Target, a bacterial DUF6922 domain-containing protein: MGNSEDKLKLNKQKVFRINWNFTEKVSIPGSFKDYLWEYKDFAPLEILIKRVLQYGNFEEIKEIFELYPDETFQIALKYPDIRRGVKFWIKKWKGSTI

Starting antibody Fv: VH: EVQLVESGGGLVQPGGSLRLSCAASGFTLSDYWMHWVRQAPGKGLEWVASIFTKVSKIYYADSVKGRFTISADTSKNTAYLQMNSLRAEDTAVYYCARSLGKTFSIIFAYWGQGTLVTVSS VL: DIQMTQSPSSLSASVGDRVTITCRASQSIYIDLAWYQQKPGKAPKLLIYSADDLESGVPSRFSGSRSGTDFTLTISSLQPEDFATYYCQQELNYPVTFGQGTKVEIK

Predicted structure:
């Protein structure tokens, strides 16, 4: 794994193989609609959380965690292309809510 | 190969305006956070502005809010910094930078060579 | 706003020396800390991200570590090409903030 670009490309390949666990559609919060550009009002919960973890700032990631704490925890750890920092935040917050 | 080339710097009077360009190649600009970071002569690094066009997000440093506008033209694969109401303290080398990856990231993995802006009478 | 306090502001060292540079965050930033190297007249270069992840192409003599809000960049055996200014930068949130820099000079 030579450079950060190659590391990111490898992580994308791994993500392609990941099955979704949370396929039911939920209402997209207005603050997150820009992250779900191919959806109008509803999106599968898996992609809603994944997109917020990918593109959201610290406050937005905290918001999605508060809405769906267990699902966000599972998704954050499941996908290799979620930043280490985000996984760290989610783990810390999950420990606080138990 | 990822490349970022800044242009548009020069000498300008206080209160004047300049537009900086950052021509990007080797990647699709709309897939990444793009940033402007400046460095006054002999000083440290100061973040100026960031844009991610895919999700229409823009952030500014307090020191430039209301005076500077970051934008991008995805058809030209180019980011811009419109600088208005320039002050002497805006004198710096302006770098354009790209994020490490396509996710939210304030990690400046690629940098241009910089373009010098001098604000002086 | 998250302030980054870097120390020392400068140091002199010889080739082969072990060099450490410290950066303190004004609040918890978890592991969200990057290190950059800048040589005179050049753009900064990313060395380390996420506190201890070495960017590709960066020599293994560079390493990063974290203890709470204190972050350290270590150069295990200083080389002639390592004389530069080093900056830390928090990756957590906007506004983006840098340390003031540490200049490493040849003794």
């Amino acid at each position: 794994m030579g450079n950060s670009e190659d590391k990111l490309k490898l992580n994308k390949q791994k993500v392609f193989r990941i099955n979704w666990n949370f396929t039911e559609k939920v209402s997209i919060p207005g603050s997150f609609k820009d992250y779900l550009w191919e959806y109008k009002d509803f999106a599968p919960l898996e992609i809603l959380i994944k997109r917020v973890l990918q593109y959201g700032n610290f406050e937005e990631i905290k918001e999605i965690f508060e809405l769906y704490p267990d699902e966000t925890f599972q998704i954050a750890l499941k996908y290799p292309d979620i930043r280490r920092g985000v996984k760290f935040w989610i783990k810390k917050w999950k420990g606080s809510t138990i | 190969e990822v490349q970022l080339v800044e242009s548009g710097g020069g000498l300008v009077q206080p209160g004047g305006s300049l537009r900086l360009s950052c021509a990007a190649s080797g990647f699709t600009l709309s897939d990444y956070w793009m940033h402007w970071v400046r460095q006054a002569p002999g000083k440290g690094l100061e973040w100026v502005a960031s844009i991610f066009t895919k999700v229409s997000k823009i952030y500014y440093a307090d020191s430039v809010k209301g005076r500077f506008t970051i934008s991008a033209d995805t058809s030209k694969n180019t980011a811009y910094l419109q600088m208005n109401s320039l002050r002497a303290e805006d004198t710096a080398v302006y770098y354009c930078a790209r994020s490490l990856g396509k996710t939210f990231s304030i990690i400046f993995a690629y940098w241009g060579q910089g373009t010098l802006v001098t604000v002086s009478s | 706003d998250i302030q980054m306090t870097q120390s020392p502001s400068s140091l002199s060292a010889s080739v082969g020396d072990r060099v450490t540079i410290t950066c303190r965050a004004s609040q918890s930033i978890y592991i969200d800390l990057a290190w950059y190297q800048q040589k005179p007249g050049k753009a900064p270069k990313l060395l380390i991200y996420s506190a201890d992840d070495l960017e590709s192409g960066v020599p293994s003599r560079f390493s990063g570590s974290r203890s709470g809000t204190d972050f350290t960049l270590t150069i295990s055996s200083l080389q002639p090409e390592d004389f530069a200014t080093y900056y830390c930068q928090q990756e957590l949130n906007y506004p983006v903030t840098f340390g003031q820099g540490t200049k490493v000079e040849i003794k």

The site is mostly helical. It offers the aromatic residues Y35, Y55, F58, F88, W89 and W93, the acidic D34, E59 and E60, and the basic R84, while loops contribute W37, G56, N57 and R83. The heavy chain starts out around Y35 and Y55, and the light chain around R84 and W89. Numbering is sequential along each chain. Antibody residues are marked heavy or light, and unmarked residues are the target's. All structures and binding effects here are computed and would need testing by experiment.

The first candidate, heavy F52S + light Y30H, is predicted to improve binding. Heavy position 52 in CDR-H2 gives up its packing on Y55, which heavy K54 now contacts. In CDR-L1, histidine lies against F88 and W89 as tyrosine did. The contacts do not clearly explain the gain or assign it to either replacement. This becomes the working design.

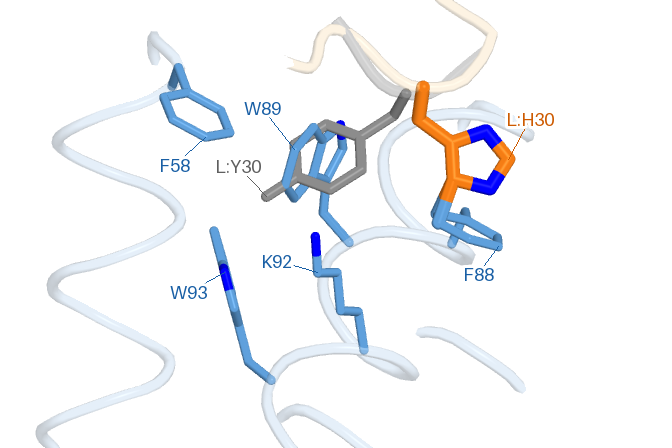
Light Y30H near F58, F88, W89, K92 and W93, with the old side chain gray, the new one orange and target residues blue. The close-ups each come from a single predicted structure, whose polar contacts are dashed; some don't hold up in repeat predictions, and the text doesn't count them.

Heavy S56Y + light S28L leaves predicted binding about the same. Heavy position 56 packs on D34 with either side chain, and light position 28 still only grazes W89 and K92. The added bulk finds no new partner, and the working design stands.

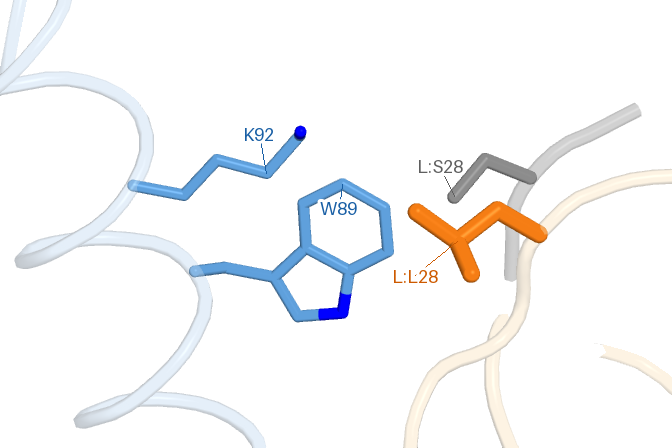
Light S28L beside target W89 and K92.

With light H30M + light L92F, the calculation again shows little difference. Methionine keeps F88 and W89 and reaches K92, while phenylalanine in CDR-L3 covers F58 and W89 as leucine did. Light D32 gains packing on W89, but light N93 loses it on F58. This aromatic patch seems to accept various nonpolar partners. Neither replacement is kept.

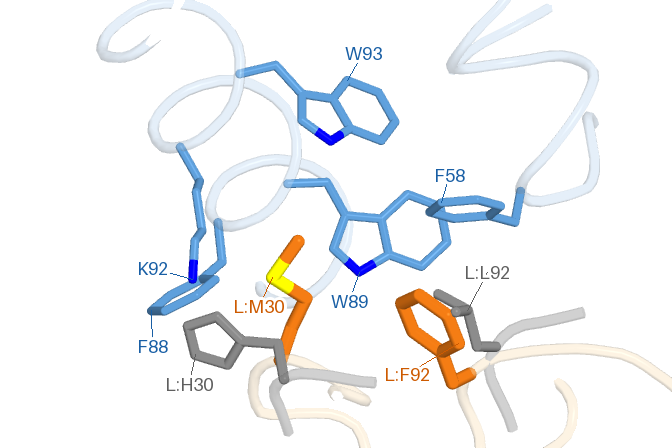
Light H30M + light L92F with target F58, F88, W89, K92 and W93.

Heavy F104L + light D32G is strongly disfavored by the calculation. No reliable binding pose emerges. In the working design, heavy F104 in CDR-H3 brushes R83, and light D32 in CDR-L1 hydrogen-bonds to W89. Glycine cannot supply that side-chain bond, though either replacement could be responsible.

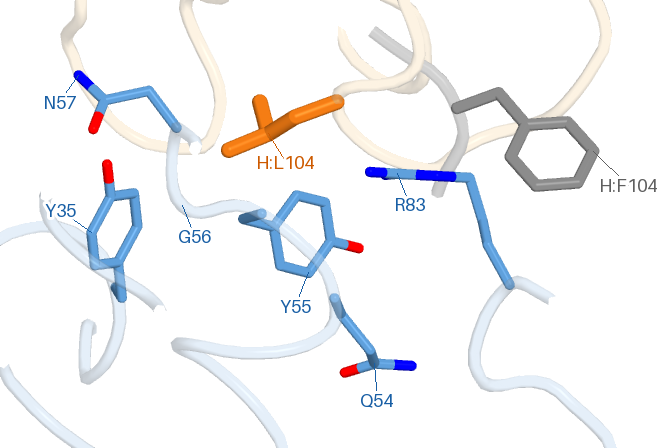
Heavy F104L laid onto the earlier design's pose, with target Y35, Q54, Y55, G56, N57 and R83.

Heavy T103H + light S28P is neutral in the calculation. In CDR-H3, histidine extends threonine's packing on Q54 to Y55 and D81, while proline barely reaches W89 and loses a faint contact with K92. The wider contact brings no net benefit, so the pair is set aside.

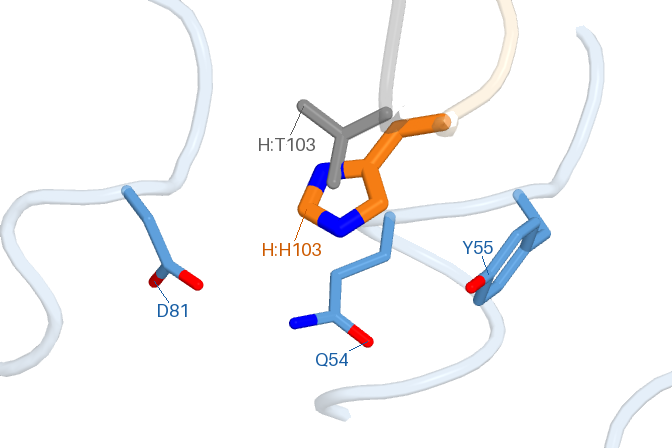
Heavy T103H among target Q54, Y55 and D81.

Heavy V55M + light D32G is predicted to impair binding severely, and the complex cannot be modelled with confidence. Heavy V55 in CDR-H2 had packed on Y35, W37 and Y55, where methionine may fit poorly. The recurrence of light D32G, however, casts suspicion on the loss of its hydrogen bond to W89.

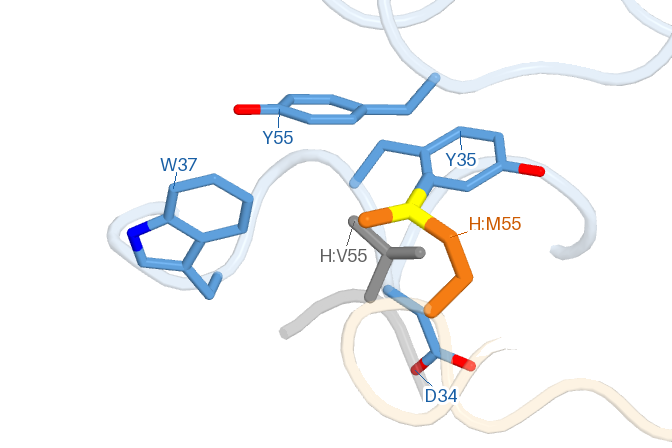
Heavy V55M with target D34, Y35, W37 and Y55.

The calculation favors heavy T103G + light H30V. Glycine gives up packing on Q54 and only skims Q54 and Y55, while valine maintains the contacts with F88 and W89. Glycine may let CDR-H3 settle more comfortably, but no new contact accounts for the gain. Both replacements enter the working design.

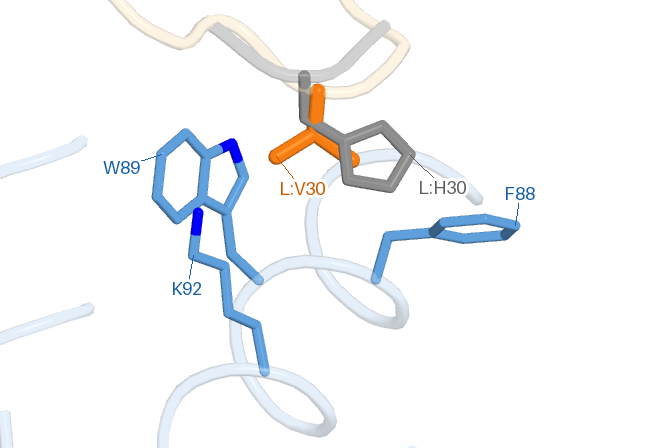
Light H30V against target F88, W89 and K92.

Heavy V55L + light S56E is disfavored by the calculation. Leucine still packs on Y35 and Y55, but neighboring heavy K54 loses W37 and Y55. In CDR-L2, glutamate forfeits serine's hydrogen bond to the G2 backbone and its packing on N3. Either set of losses could explain the decline.

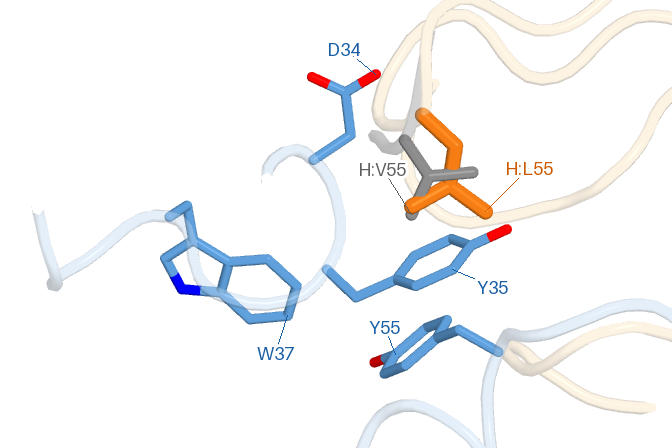
Heavy V55L with target D34, Y35, W37 and Y55.

For heavy Y32I + light D32S, predicted binding falls sharply. Heavy position 32 in CDR-H1 has no lasting target contact before or after. Serine at light position 32 loses the hydrogen bond to W89 and merely grazes G85. The likelier cause is therefore the missing aspartate, whose carboxylate suits a tryptophan's ring NH.

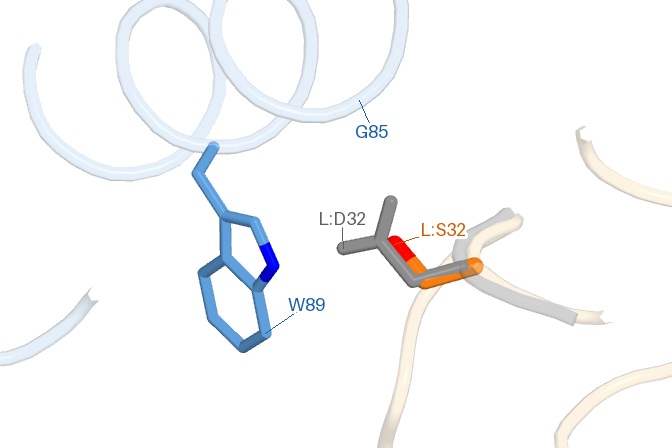
Light D32S near target G85 and W89.

Heavy F104S + light S50G makes no clear difference to predicted binding. Serine keeps the backbone-to-backbone hydrogen bond with Q54 and the packing on Y55. It trades packing on G56 and N57, and a bond to R83, for hydrogen bonds to the Q54 and G56 backbones. Glycine in CDR-L2 retains its backbone bond to R84. Main-chain bonds can survive a change of side chain, which may explain the tolerance. The working design is unchanged.

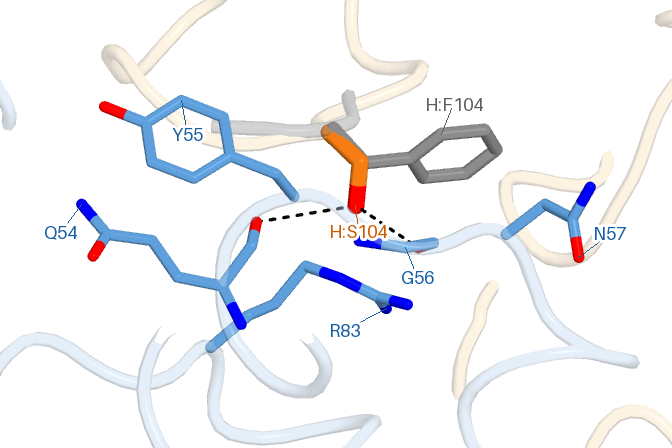
Heavy F104S with target Q54, Y55, G56, N57 and R83.

Light D53Q + light E55T is predicted to impair binding. Both lie in CDR-L2. Glutamine packs on R84 but lacks the charge for aspartate's salt bridge, and threonine loses glutamate's hydrogen bond to S4. Either lost interaction might matter.

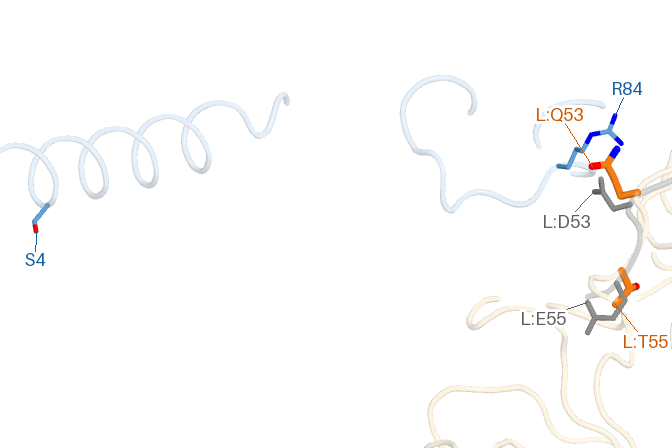
Light D53Q + light E55T with target S4 and R84.

The calculation strongly disfavors heavy G103S + light L92R. Serine packs on Q54 and hydrogen-bonds to the D81 backbone, and heavy K57 gains a salt bridge with E60. Arginine still contacts F58 and W89. Placing its charge on a patch that accepted leucine and phenylalanine may be costly, although the serine cannot be excluded as a cause.

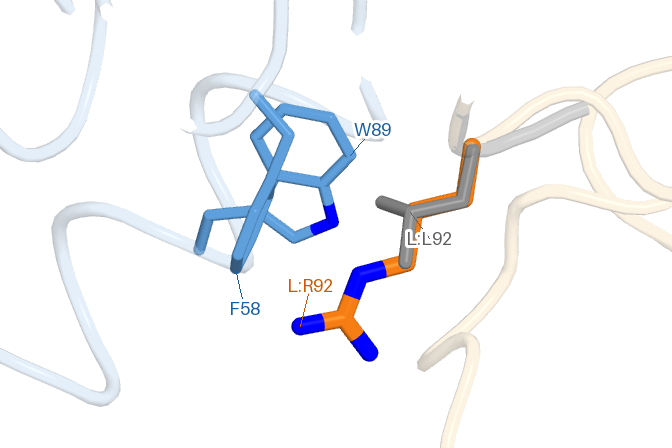
Light L92R against target F58 and W89.

Predicted binding holds steady with heavy L100K + light D53E. Lysine in CDR-H3 loses only leucine's faint contacts with S4 and L8. Glutamate preserves the salt bridge to R84 and adds packing, suggesting that either acid serves here. The pair is not adopted.

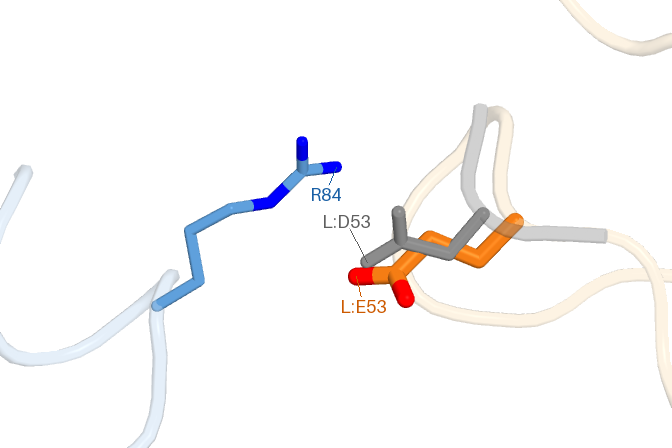
Light D53E beside target R84.

Light D53E + light E55N also comes out level in the calculation and is not kept. The R84 salt bridge persists, while the hydrogen bond to S4 disappears. That bond thus looks dispensable, pointing to the lost charge of light D53Q as the likelier cause of the earlier decline.

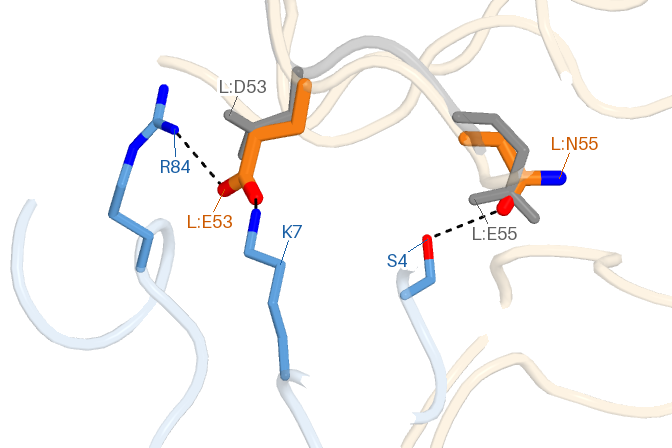
Light D53E + light E55N with target S4, K7 and R84.

Heavy G103P + light S50R is predicted to impair binding greatly. No dependable pose is found. Proline could constrain the CDR-H3 backbone near Q54 and Y55, and arginine brings bulk and like charge to a position whose backbone had bonded to R84. These possibilities cannot be separated.

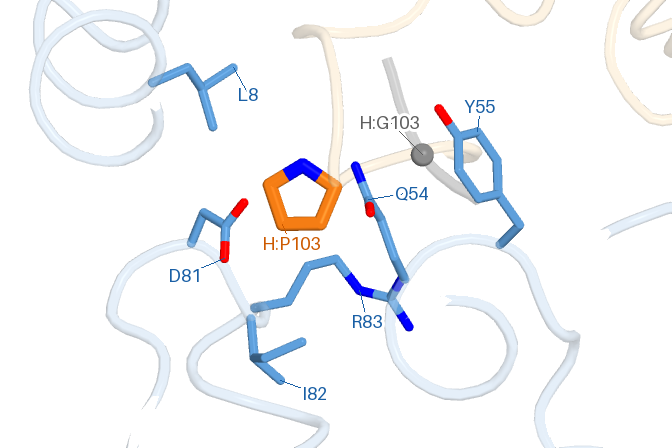
Heavy G103P laid onto the earlier design's pose, with target L8, Q54, Y55, D81, I82 and R83.

Heavy K102H + light D32T is heavily disfavored by the calculation. Histidine in CDR-H3 removes a positive charge near K12 and brushes Q54 and Y55, while heavy F104 gains packing on R83. Threonine, like serine before it, loses the W89 hydrogen bond and barely meets G85. A small hydroxyl side chain appears to be no substitute for light D32.

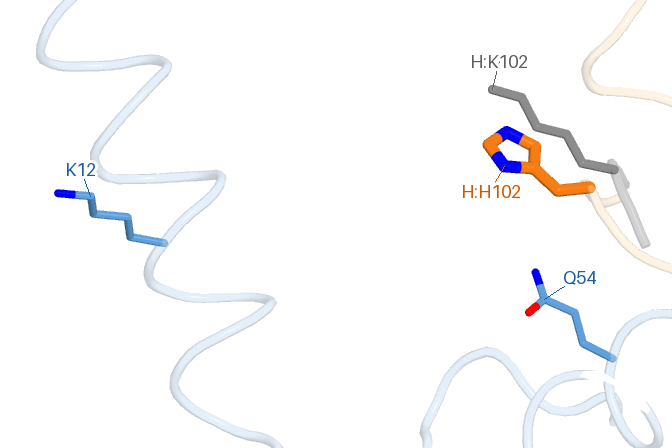
Heavy K102H with target K12 and Q54.

Heavy G103S + light I31W brings a large drop in predicted binding. Serine packs on Q54, and the heavy chain gains contacts with D34, E60 and R83. In CDR-L1, tryptophan keeps R84 but loses isoleucine's packing on G85 and F88. Light D32 and light L92 also lose their contacts with W89, and light D53 its salt bridge to R84. The large ring plausibly displaces the light chain, though its effect is not isolated.

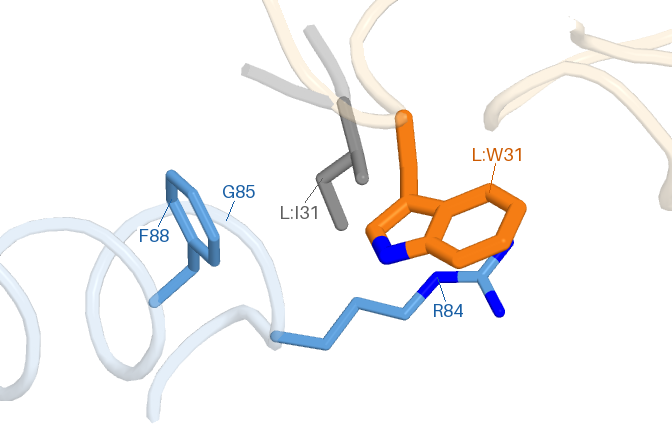
Light I31W with target R84, G85 and F88.

Heavy K57R + light V30Y is favored by the calculation. Lysine in CDR-H2 only packed on Y35. Arginine adds packing on D34, salt bridges with D34 and E60, and hydrogen bonds to Y35 and the S31 backbone, as suits its broad, charged guanidinium group. The restored tyrosine extends beyond F88 and W89 to F58 and K92 and hydrogen-bonds to W93, while light D32 gains packing on W89. Either replacement may contribute, and both are carried forward.

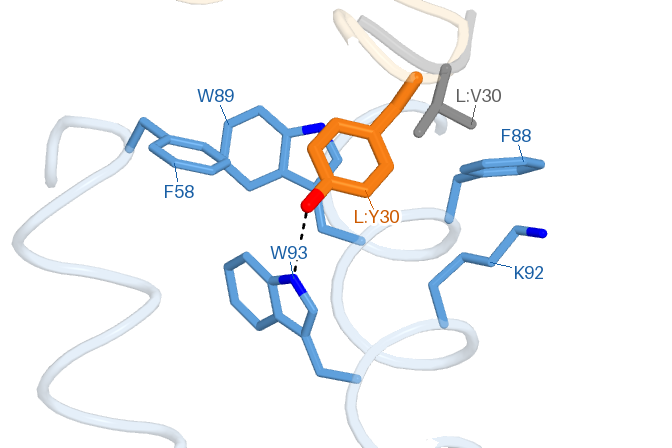
Light V30Y among target F58, F88, W89, K92 and W93.

This last working design is the best overall, with a confidently modelled interface and predicted binding far better than at the start. Its net replacements are heavy F52S + heavy K57R + heavy T103G.

Final sequence: VH: EVQLVESGGGLVQPGGSLRLSCAASGFTLSDYWMHWVRQAPGKGLEWVASISTKVSRIYYADSVKGRFTISADTSKNTAYLQMNSLRAEDTAVYYCARSLGKGFSIIFAYWGQGTLVTVSS VL: DIQMTQSPSSLSASVGDRVTITCRASQSIYIDLAWYQQKPGKAPKLLIYSADDLESGVPSRFSGSRSGTDFTLTISSLQPEDFATYYCQQELNYPVTFGQGTKVEIK

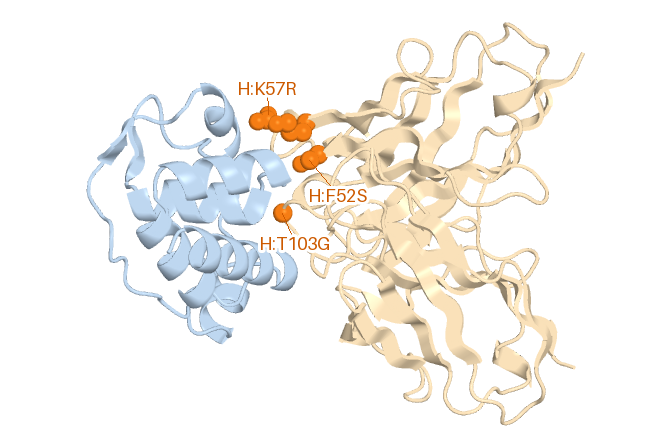
The whole final complex, with the target pale blue, the binder pale orange and side chains that differ from the start as orange spheres.

Against this target, the predictions favor a light chain that pairs acids with arginines and covers the aromatic patch. Light D32 bonds to W89 and, in the final model, forms a salt bridge with R83; every candidate replacing it fares far worse. Light D52 and an acid at light position 53 engage R84. Compact, nonpolar light I31 fits against G85 and F88, and leucine or phenylalanine at light position 92 suits F58 and W89. Light position 30 accepts varied side chains, with the final tyrosine reaching furthest.

On the heavy chain, the predictions favor arginine at position 57 facing D34 and E60, valine at 55 against Y35 and Y55, and a backbone at 104 that bonds to Q54. The best design has serine at heavy position 52 and glycine at 103, though neither is tested alone. With the same caution about paired replacements, the calculations argue against removing the light-chain acids at 32 and 53, putting arginine at light 50 or 92, enlarging light I31 or heavy V55, and exchanging heavy G103 for serine or proline.